Student: The site on this target, an SRPBCC family protein from Bacteroidota, has a lone phenylalanine in a loop. How does our 79-residue minibinder meet that site?

The target: MNHAVIHITWIMLILAGCEHPSADQKKITTGTMTYPVKNISVSINRPADEVYQFASRAENFPKWVAFVRSISKQGDLWIGKTDQGDIQIKWPAPNAFGILDHEVTLANGQTVNNPMRVIANNKGCEFVFTLFWMPGRTQAEFEEDAKLVAADLQTLKETMERSE

The starting binder: MLTEEEKKKIETSNAPSAYLYAATYIKIAHNRGEDELIPKLVEEIREAARKKFEKEGDPEGFKKFEKELKERVEDILKL

Structure prediction before any mutation:
Amino acid sequence: MNHAVIHITWIMLILAGCEHPSADQKKITTGTMTYPVKNISVSINRPADEVYQFASRAENFPKWVAFVRSISKQGDLWIGKTDQGDIQIKWPAPNAFGILDHEVTLANGQTVNNPMRVIANNKGCEFVFTLFWMPGRTQAEFEEDAKLVAADLQTLKETMERSE
Amino acid sequence: MLTEEEKKKIETSNAPSAYLYAATYIKIAHNRGEDELIPKLVEEIREAARKKFEKEGDPEGFKKFEKELKERVEDILKL
């Protein structure tokens, strides 16, 4: 997911020059206990348990997440190879709730929590990713992260629906 | 084949995002079992990237994009 986009070299260089919050950053830190958020989703014309079974297998991550080139298991963690260095993925335990919340540790050691899940909707499902606007990101960067997440979800949708 | 909107995303995004959109479009074709379309898809991606880097005056960026795109296609075809 594009949660790792915040650590792409170009983005990090832009953020490193900011000693004062931008007007956008001041807005997100004033008067609330929450960061702004986008809940990004796609409707998939396949049963929820089928989509969950595919997405819950970490080895499938490179098939639909553009940022991850390949993945392998190392002990209890998954190692994803990316153009920005190796990432560690702590994958959630199997569950009956469709929960795919996972934790990514980036090459710089920073940890990001990604809420993600499958929700039954009639005979099909909704696949949902929750993207937070973290401090240090401009509005343009946050909007671009959201577009890249949407593209990954579209890939998952196309993958699951290909047999129709 | 890329839609006009998909070409525009490559042409107008920063280099890291353009590369990720390119990977997305190739993965979709591969996951559909349409590998025979990937050479033409890559050609369209390269043309959109060429326009992007030409407008930015960055021929070295284009060379890097082409090299990384070729490597990524090889990785995707193994999935």

Tutor: The binder's second helix lies between the target loop carrying F67 and the target helix running through E144 to R162. Its fourth helix passes the target's R69. Nothing here is measured in a lab: the structures and every effect come from computation.

Student: I'm worried T24S might wreck binding, since the binder's T24 rests against the target's A151. Should I be?

Tutor: No, it is predicted to enhance binding, and this variant becomes the current lead. S24 only grazes the target's A66, D152 and T155. Losing a methyl group may let the helix settle closer, though the contacts don't establish that.

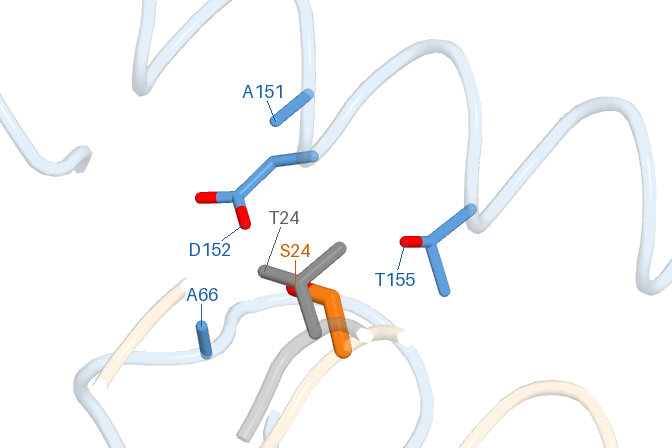
T24S beside the target's A66, A151, D152 and T155, with the old side chain gray, the new one orange and target residues blue. In every panel, a dashed line is a polar contact in that particular model; the discussion ignores those that don't recur across predictions.

Student: Assess whether Y19W/L20M/Y21D/L79Q damages binding. On the target, Y19 hydrogen-bonds to D83, L20 touches A66 and L148, Y21 touches L148 and A151, and the terminal L79 touches P62 and K63.

Tutor: It does; predicted binding suffers badly, and no reliable arrangement emerges. Putting aspartate against a nonpolar patch is a plausible cause, but the changes can't be separated.

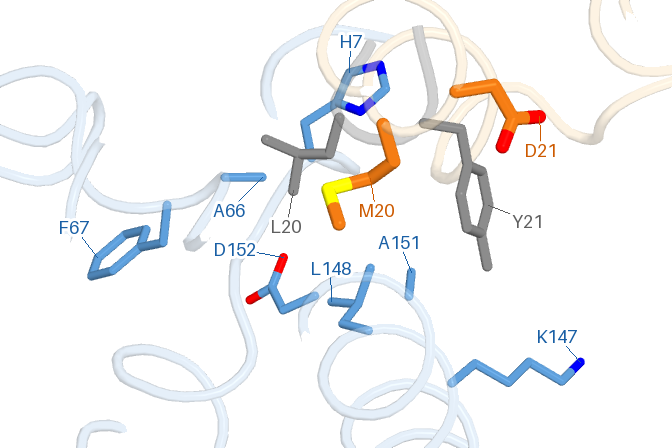
L20M and Y21D near the target's A66, F67, L148 and A151.

Student: Evaluate L20Y/Y21F/I28L/N31Y against the current lead. Further along the helix from L20 and Y21, I28 lies against the target's T155 and E158, while N31 hydrogen-bonds to its T159 and K63 backbone.

Tutor: It probably underperforms by a wide margin, with no dependable placement. Tyrosines could crowd positions 20 and 31 and disrupt the asparagine's bonds, but no single change can be blamed.

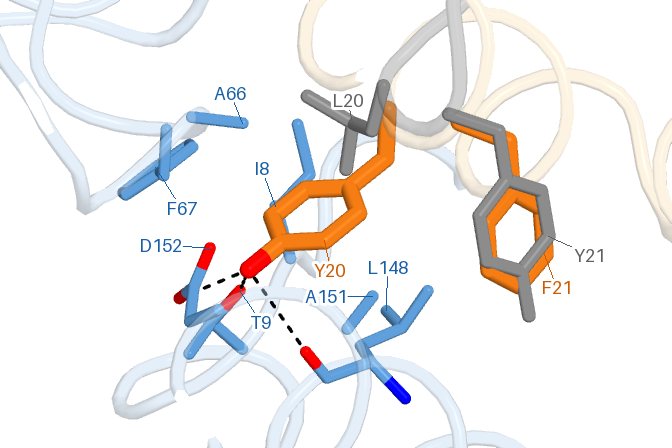
L20Y and Y21F near the target's A66, F67, L148 and D152.

Student: What's the verdict on I28S/N31E/R32N/L79K? Besides the residues we've met, it replaces R32, which forms a salt bridge with the target's E158 and touches R162.

Tutor: Unfavorable: much weaker predicted binding, and the model can't seat the binder confidently. Losing that bridge while adding a negative charge near E158 may contribute, as may the lost nonpolar contacts.

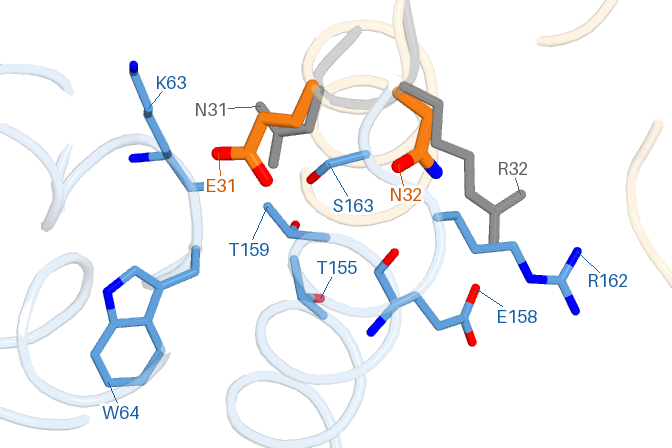
R32N and N31E, laid onto the earlier design's pose, near the target's K63, E158, T159 and R162.

Student: Could I28R wreck binding? It gives up the isoleucine lying on the target's T155 and E158.

Tutor: No, binding is expected to improve, making this the current lead. R28 keeps both contacts, reaches the target's Q154, and hydrogen-bonds to T155 and the A151 backbone. Arginine probably suits this polar stretch because its long stem packs while its tip donates hydrogen bonds.

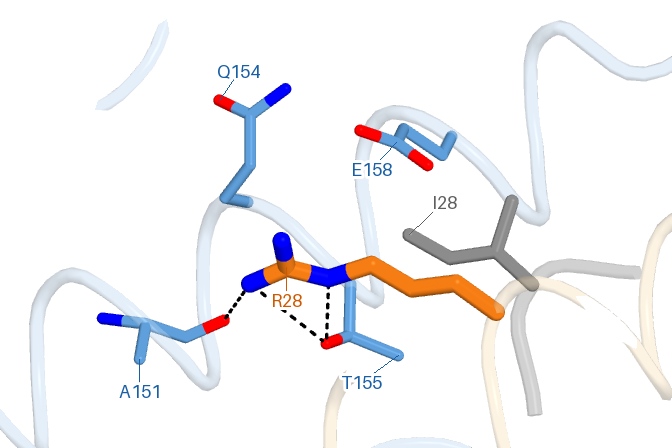
I28R with the target's A151, Q154, T155 and E158.

Student: Assess whether R28E, replacing the arginine bonded to the target's A151 and T155, does damage.

Tutor: It does; modelled binding falls sharply, leaving no trustworthy pose. Glutamate can't donate those hydrogen bonds and is likely repelled by the target's E158.

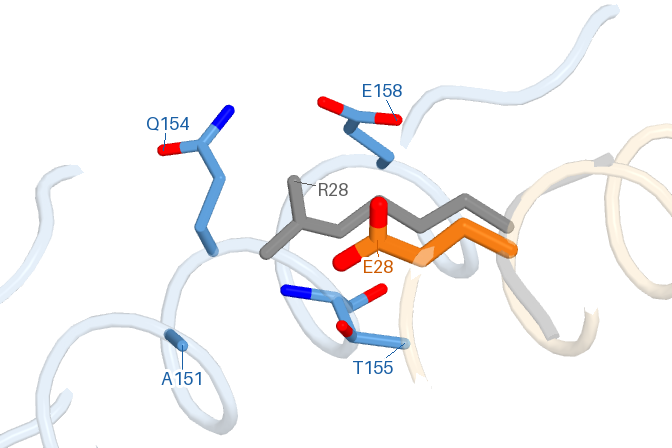
R28E, laid onto the earlier design's pose, beside the target's A151, Q154, T155 and E158.

Student: How does S17A compare? The serine touches and hydrogen-bonds to the target's E144.

Tutor: It probably matches the current lead, which stays. A17 still touches E144 and also meets the target's L148, so the hydroxyl seems dispensable, or the extra packing offsets its loss.

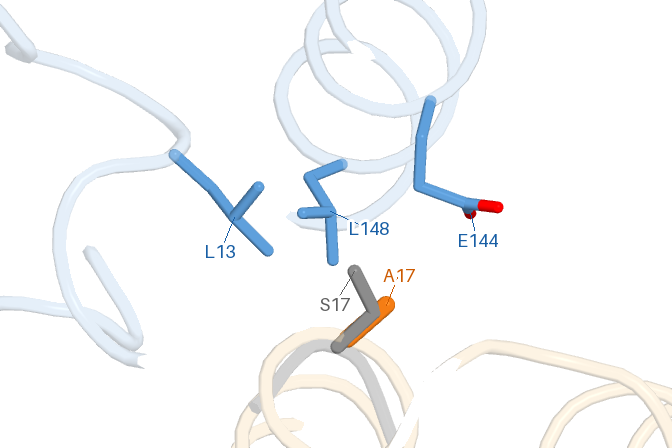
S17A near the target's L13, E144 and L148.

Student: And the verdict on L20W, where leucine sits against the target's A66 and L148?

Tutor: Unfavorable: weaker predicted binding. W20 adds contact with the target's F67 and a hydrogen bond to D152, but the binder's Y19 and Y21 lose their bonds to D83 and E144. The bulky ring may displace its neighbors, so more contacts needn't mean a better fit.

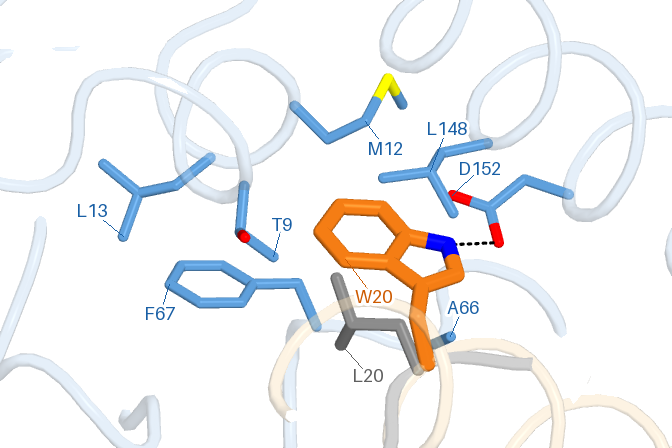
L20W among the target's A66, F67, L148 and D152.

Student: Should S17T/L20Y/Y21W/K67R worry me? S17 and Y21 currently bond to the target's E144, L20 meets A66 and L148, and the binder's K67 has no lasting contact.

Tutor: Yes, binding is predicted to worsen greatly. Y20 reaches the target's I8, F67 and D152, and W21 lies on K147, L148 and A151, but neither T17 nor W21 bonds to E144. The binder's R28 and N31 also lose packing. Two enlarged side chains may shift the helix, though neither is isolated here.

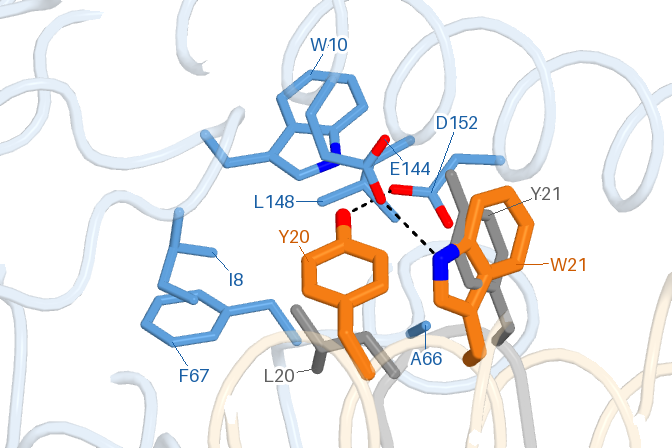
L20Y and Y21W near the target's I8, F67, E144, L148 and D152.

Student: Assess P16L/Y19M/L20Q/E68F for damage. P16 touches the target's W10, which E68 just brushes; Y19 bonds to D83, and L20 meets A66 and L148.

Tutor: There's none apparent; predicted binding is stable, and the current lead stays. Q20 packs against the target's F67 and L148, M19 has no persistent contact, and L16 and F68 merely skim Q84 and D83. This hints that position 20 tolerates a polar side chain of similar size.

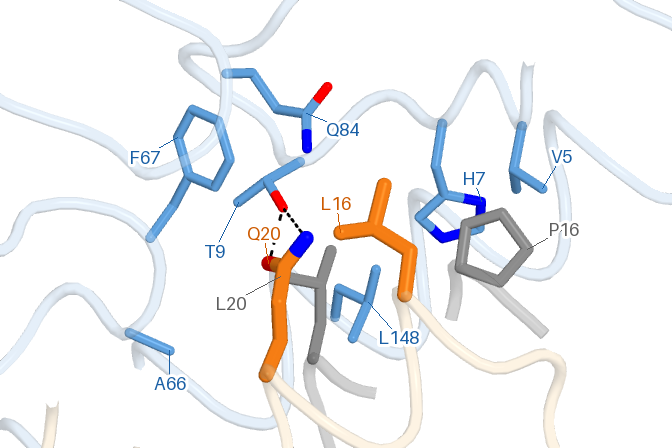
L20Q and P16L near the target's A66, F67, Q84 and L148.

Student: Evaluate N14S/Y19L/Y21F/L41I. N14 and L41 make no regular target contact, Y19 bonds to the target's D83, and Y21 bonds to E144 while covering L148 and A151.

Tutor: It probably outperforms the current lead, and takes its place. S14, in a loop, hydrogen-bonds to the target's E144 through both side chain and backbone. F21 covers K147, L148 and A151, a largely nonpolar surface suited to its ring. L19 hardly reaches D83, and I41 stays clear of the target. The credit belongs to the set.

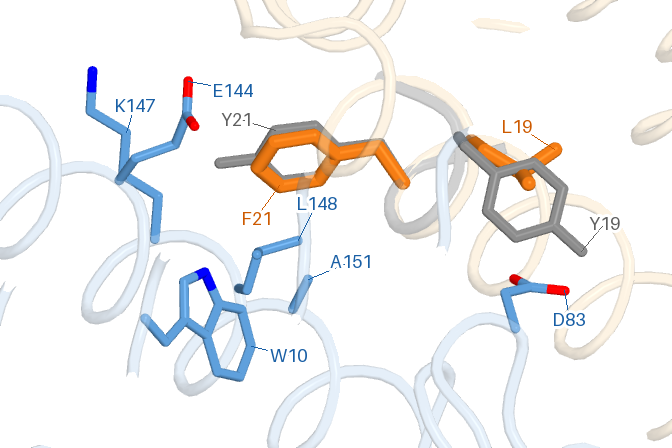
Y21F and Y19L near the target's D83, E144, K147, L148 and A151.

Student: What's the verdict on S14K, replacing that serine bonded to the target's E144?

Tutor: Indifferent: no real predicted difference. K14 only brushes E144, forming no salt bridge despite the opposite charge. The serine's bonds therefore seem unlikely to explain the previous gain alone.

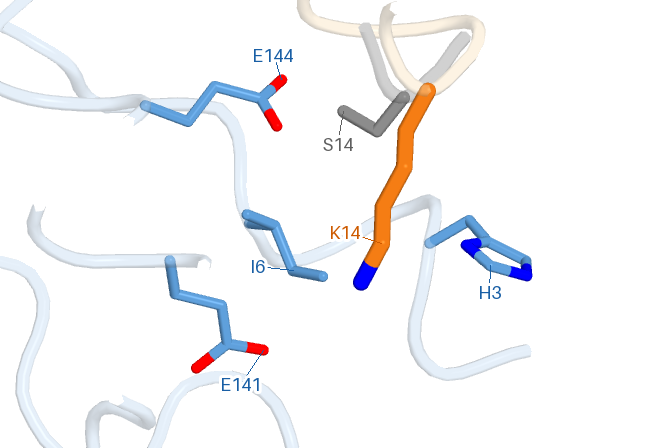
S14K near the target's H3, I6, E141 and E144.

Student: The binder's A23 only grazes the target's A66. Might A23F wreck binding?

Tutor: No, it seems to leave modelled binding alone. F23 just skims the target's A66 and D83, and the binder's R72 gains a bond to the F67 backbone. The ring apparently finds little to pack against.

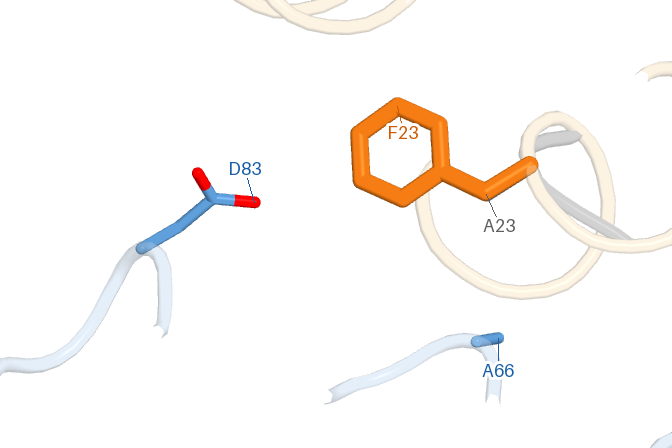
A23F beside the target's A66 and D83.

Student: Assess whether L79Y does harm. The leucine now touches only the target's P62.

Tutor: It doesn't; computed binding holds steady. Y79 keeps that contact, adds the target's S70 and hydrogen-bonds to the I71 backbone. Contacts from a mobile chain end may be worth little.

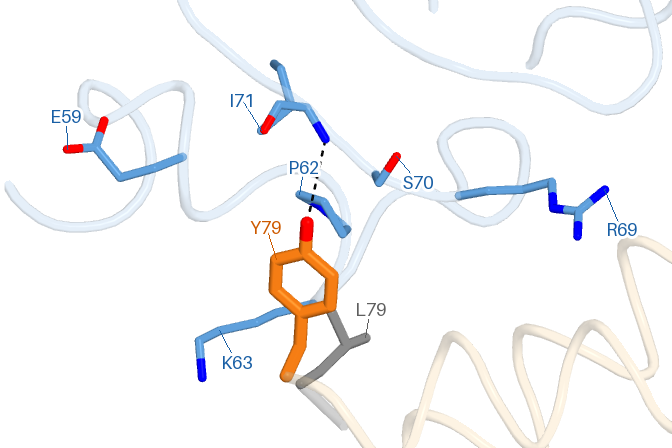
L79Y near the target's P62, S70 and I71.

Student: How does P16Y compare? In the current lead, the proline has no consistent target contact.

Tutor: It probably comes out level. Y16 touches the target's H7, F67, D83 and Q84 and hydrogen-bonds to D83, while the binder's L20 loses the contact it now has with F67. One contact may simply be traded for others.

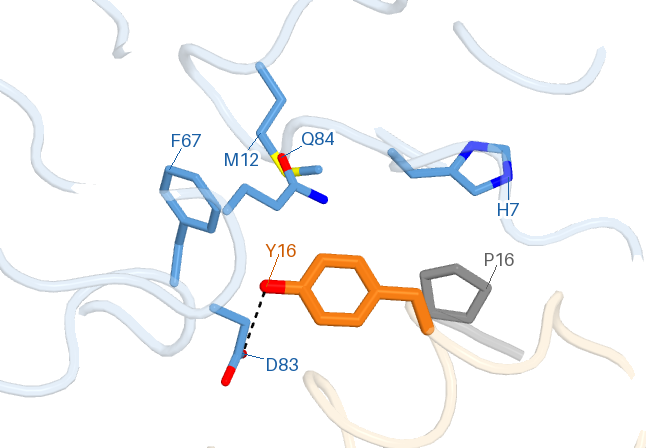
P16Y among the target's H7, F67, D83 and Q84.

Student: And R72L? The arginine bonds to the target's A66 backbone and forms a salt bridge with D83, but lies against the like-charged R69.

Tutor: Indifferent: predicted binding barely moves. L72 retains only the packing on R69. Relief from repulsion may balance the lost bonds.

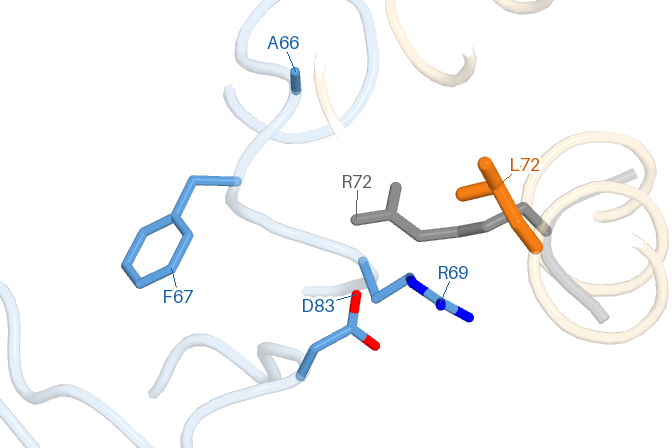
R72L near the target's A66, F67, R69 and D83.

Student: Should I worry about S14A removing the hydroxyl that bonds to the target's E144?

Tutor: No, binding is expected to stay about the same. A14 scarcely touches E144, but the binder's S13 picks up a hydrogen bond to it, perhaps compensating.

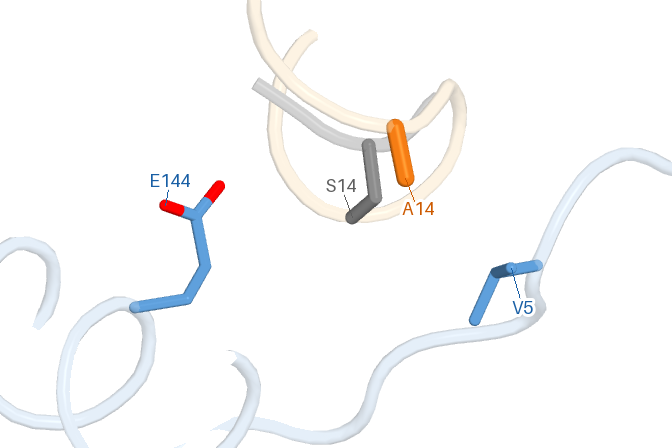
S14A near the target's V5 and E144.

Student: Which design is best overall?

Tutor: The one carrying N14S/Y19L/Y21F/T24S/I28R/L41I. It is predicted to bind far better than the start, with a confidently modelled interface.

Its sequence: MLTEEEKKKIETSSAPSALLFAASYIKRAHNRGEDELIPKIVEEIREAARKKFEKEGDPEGFKKFEKELKERVEDILKL

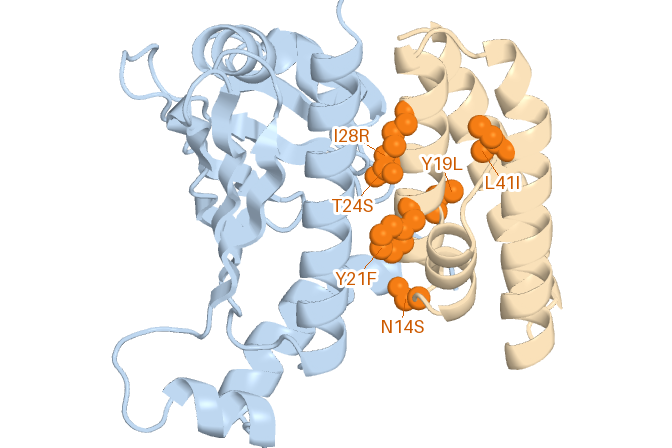
The final complex, with the target pale blue, the binder pale orange and side chains that differ from the start as orange spheres.

Student: So what does this target want from a binder?

Tutor: The predictions favor a helix with a medium-sized side chain at 20, such as leucine, against the target's A66, F67 and L148, and a ring such as phenylalanine at 21 over K147, L148 and A151. They prefer serine to threonine at 24, and arginine at 28 for bonding to T155 and the A151 backbone.

The best design also keeps K27 bonded to the backbone of the target's P62, V65 and V68, N31 bonded to K63 and T159, and salt bridges from R32 to E158 and D75 to R69, though none of these is tested alone. Binder positions 14, 16, 17, 23, 72 and 79 tolerate the single changes tried, without benefit. The predictions argue against large rings at 20, against glutamate at 28 and, less certainly, against acidic side chains at 21 and 31.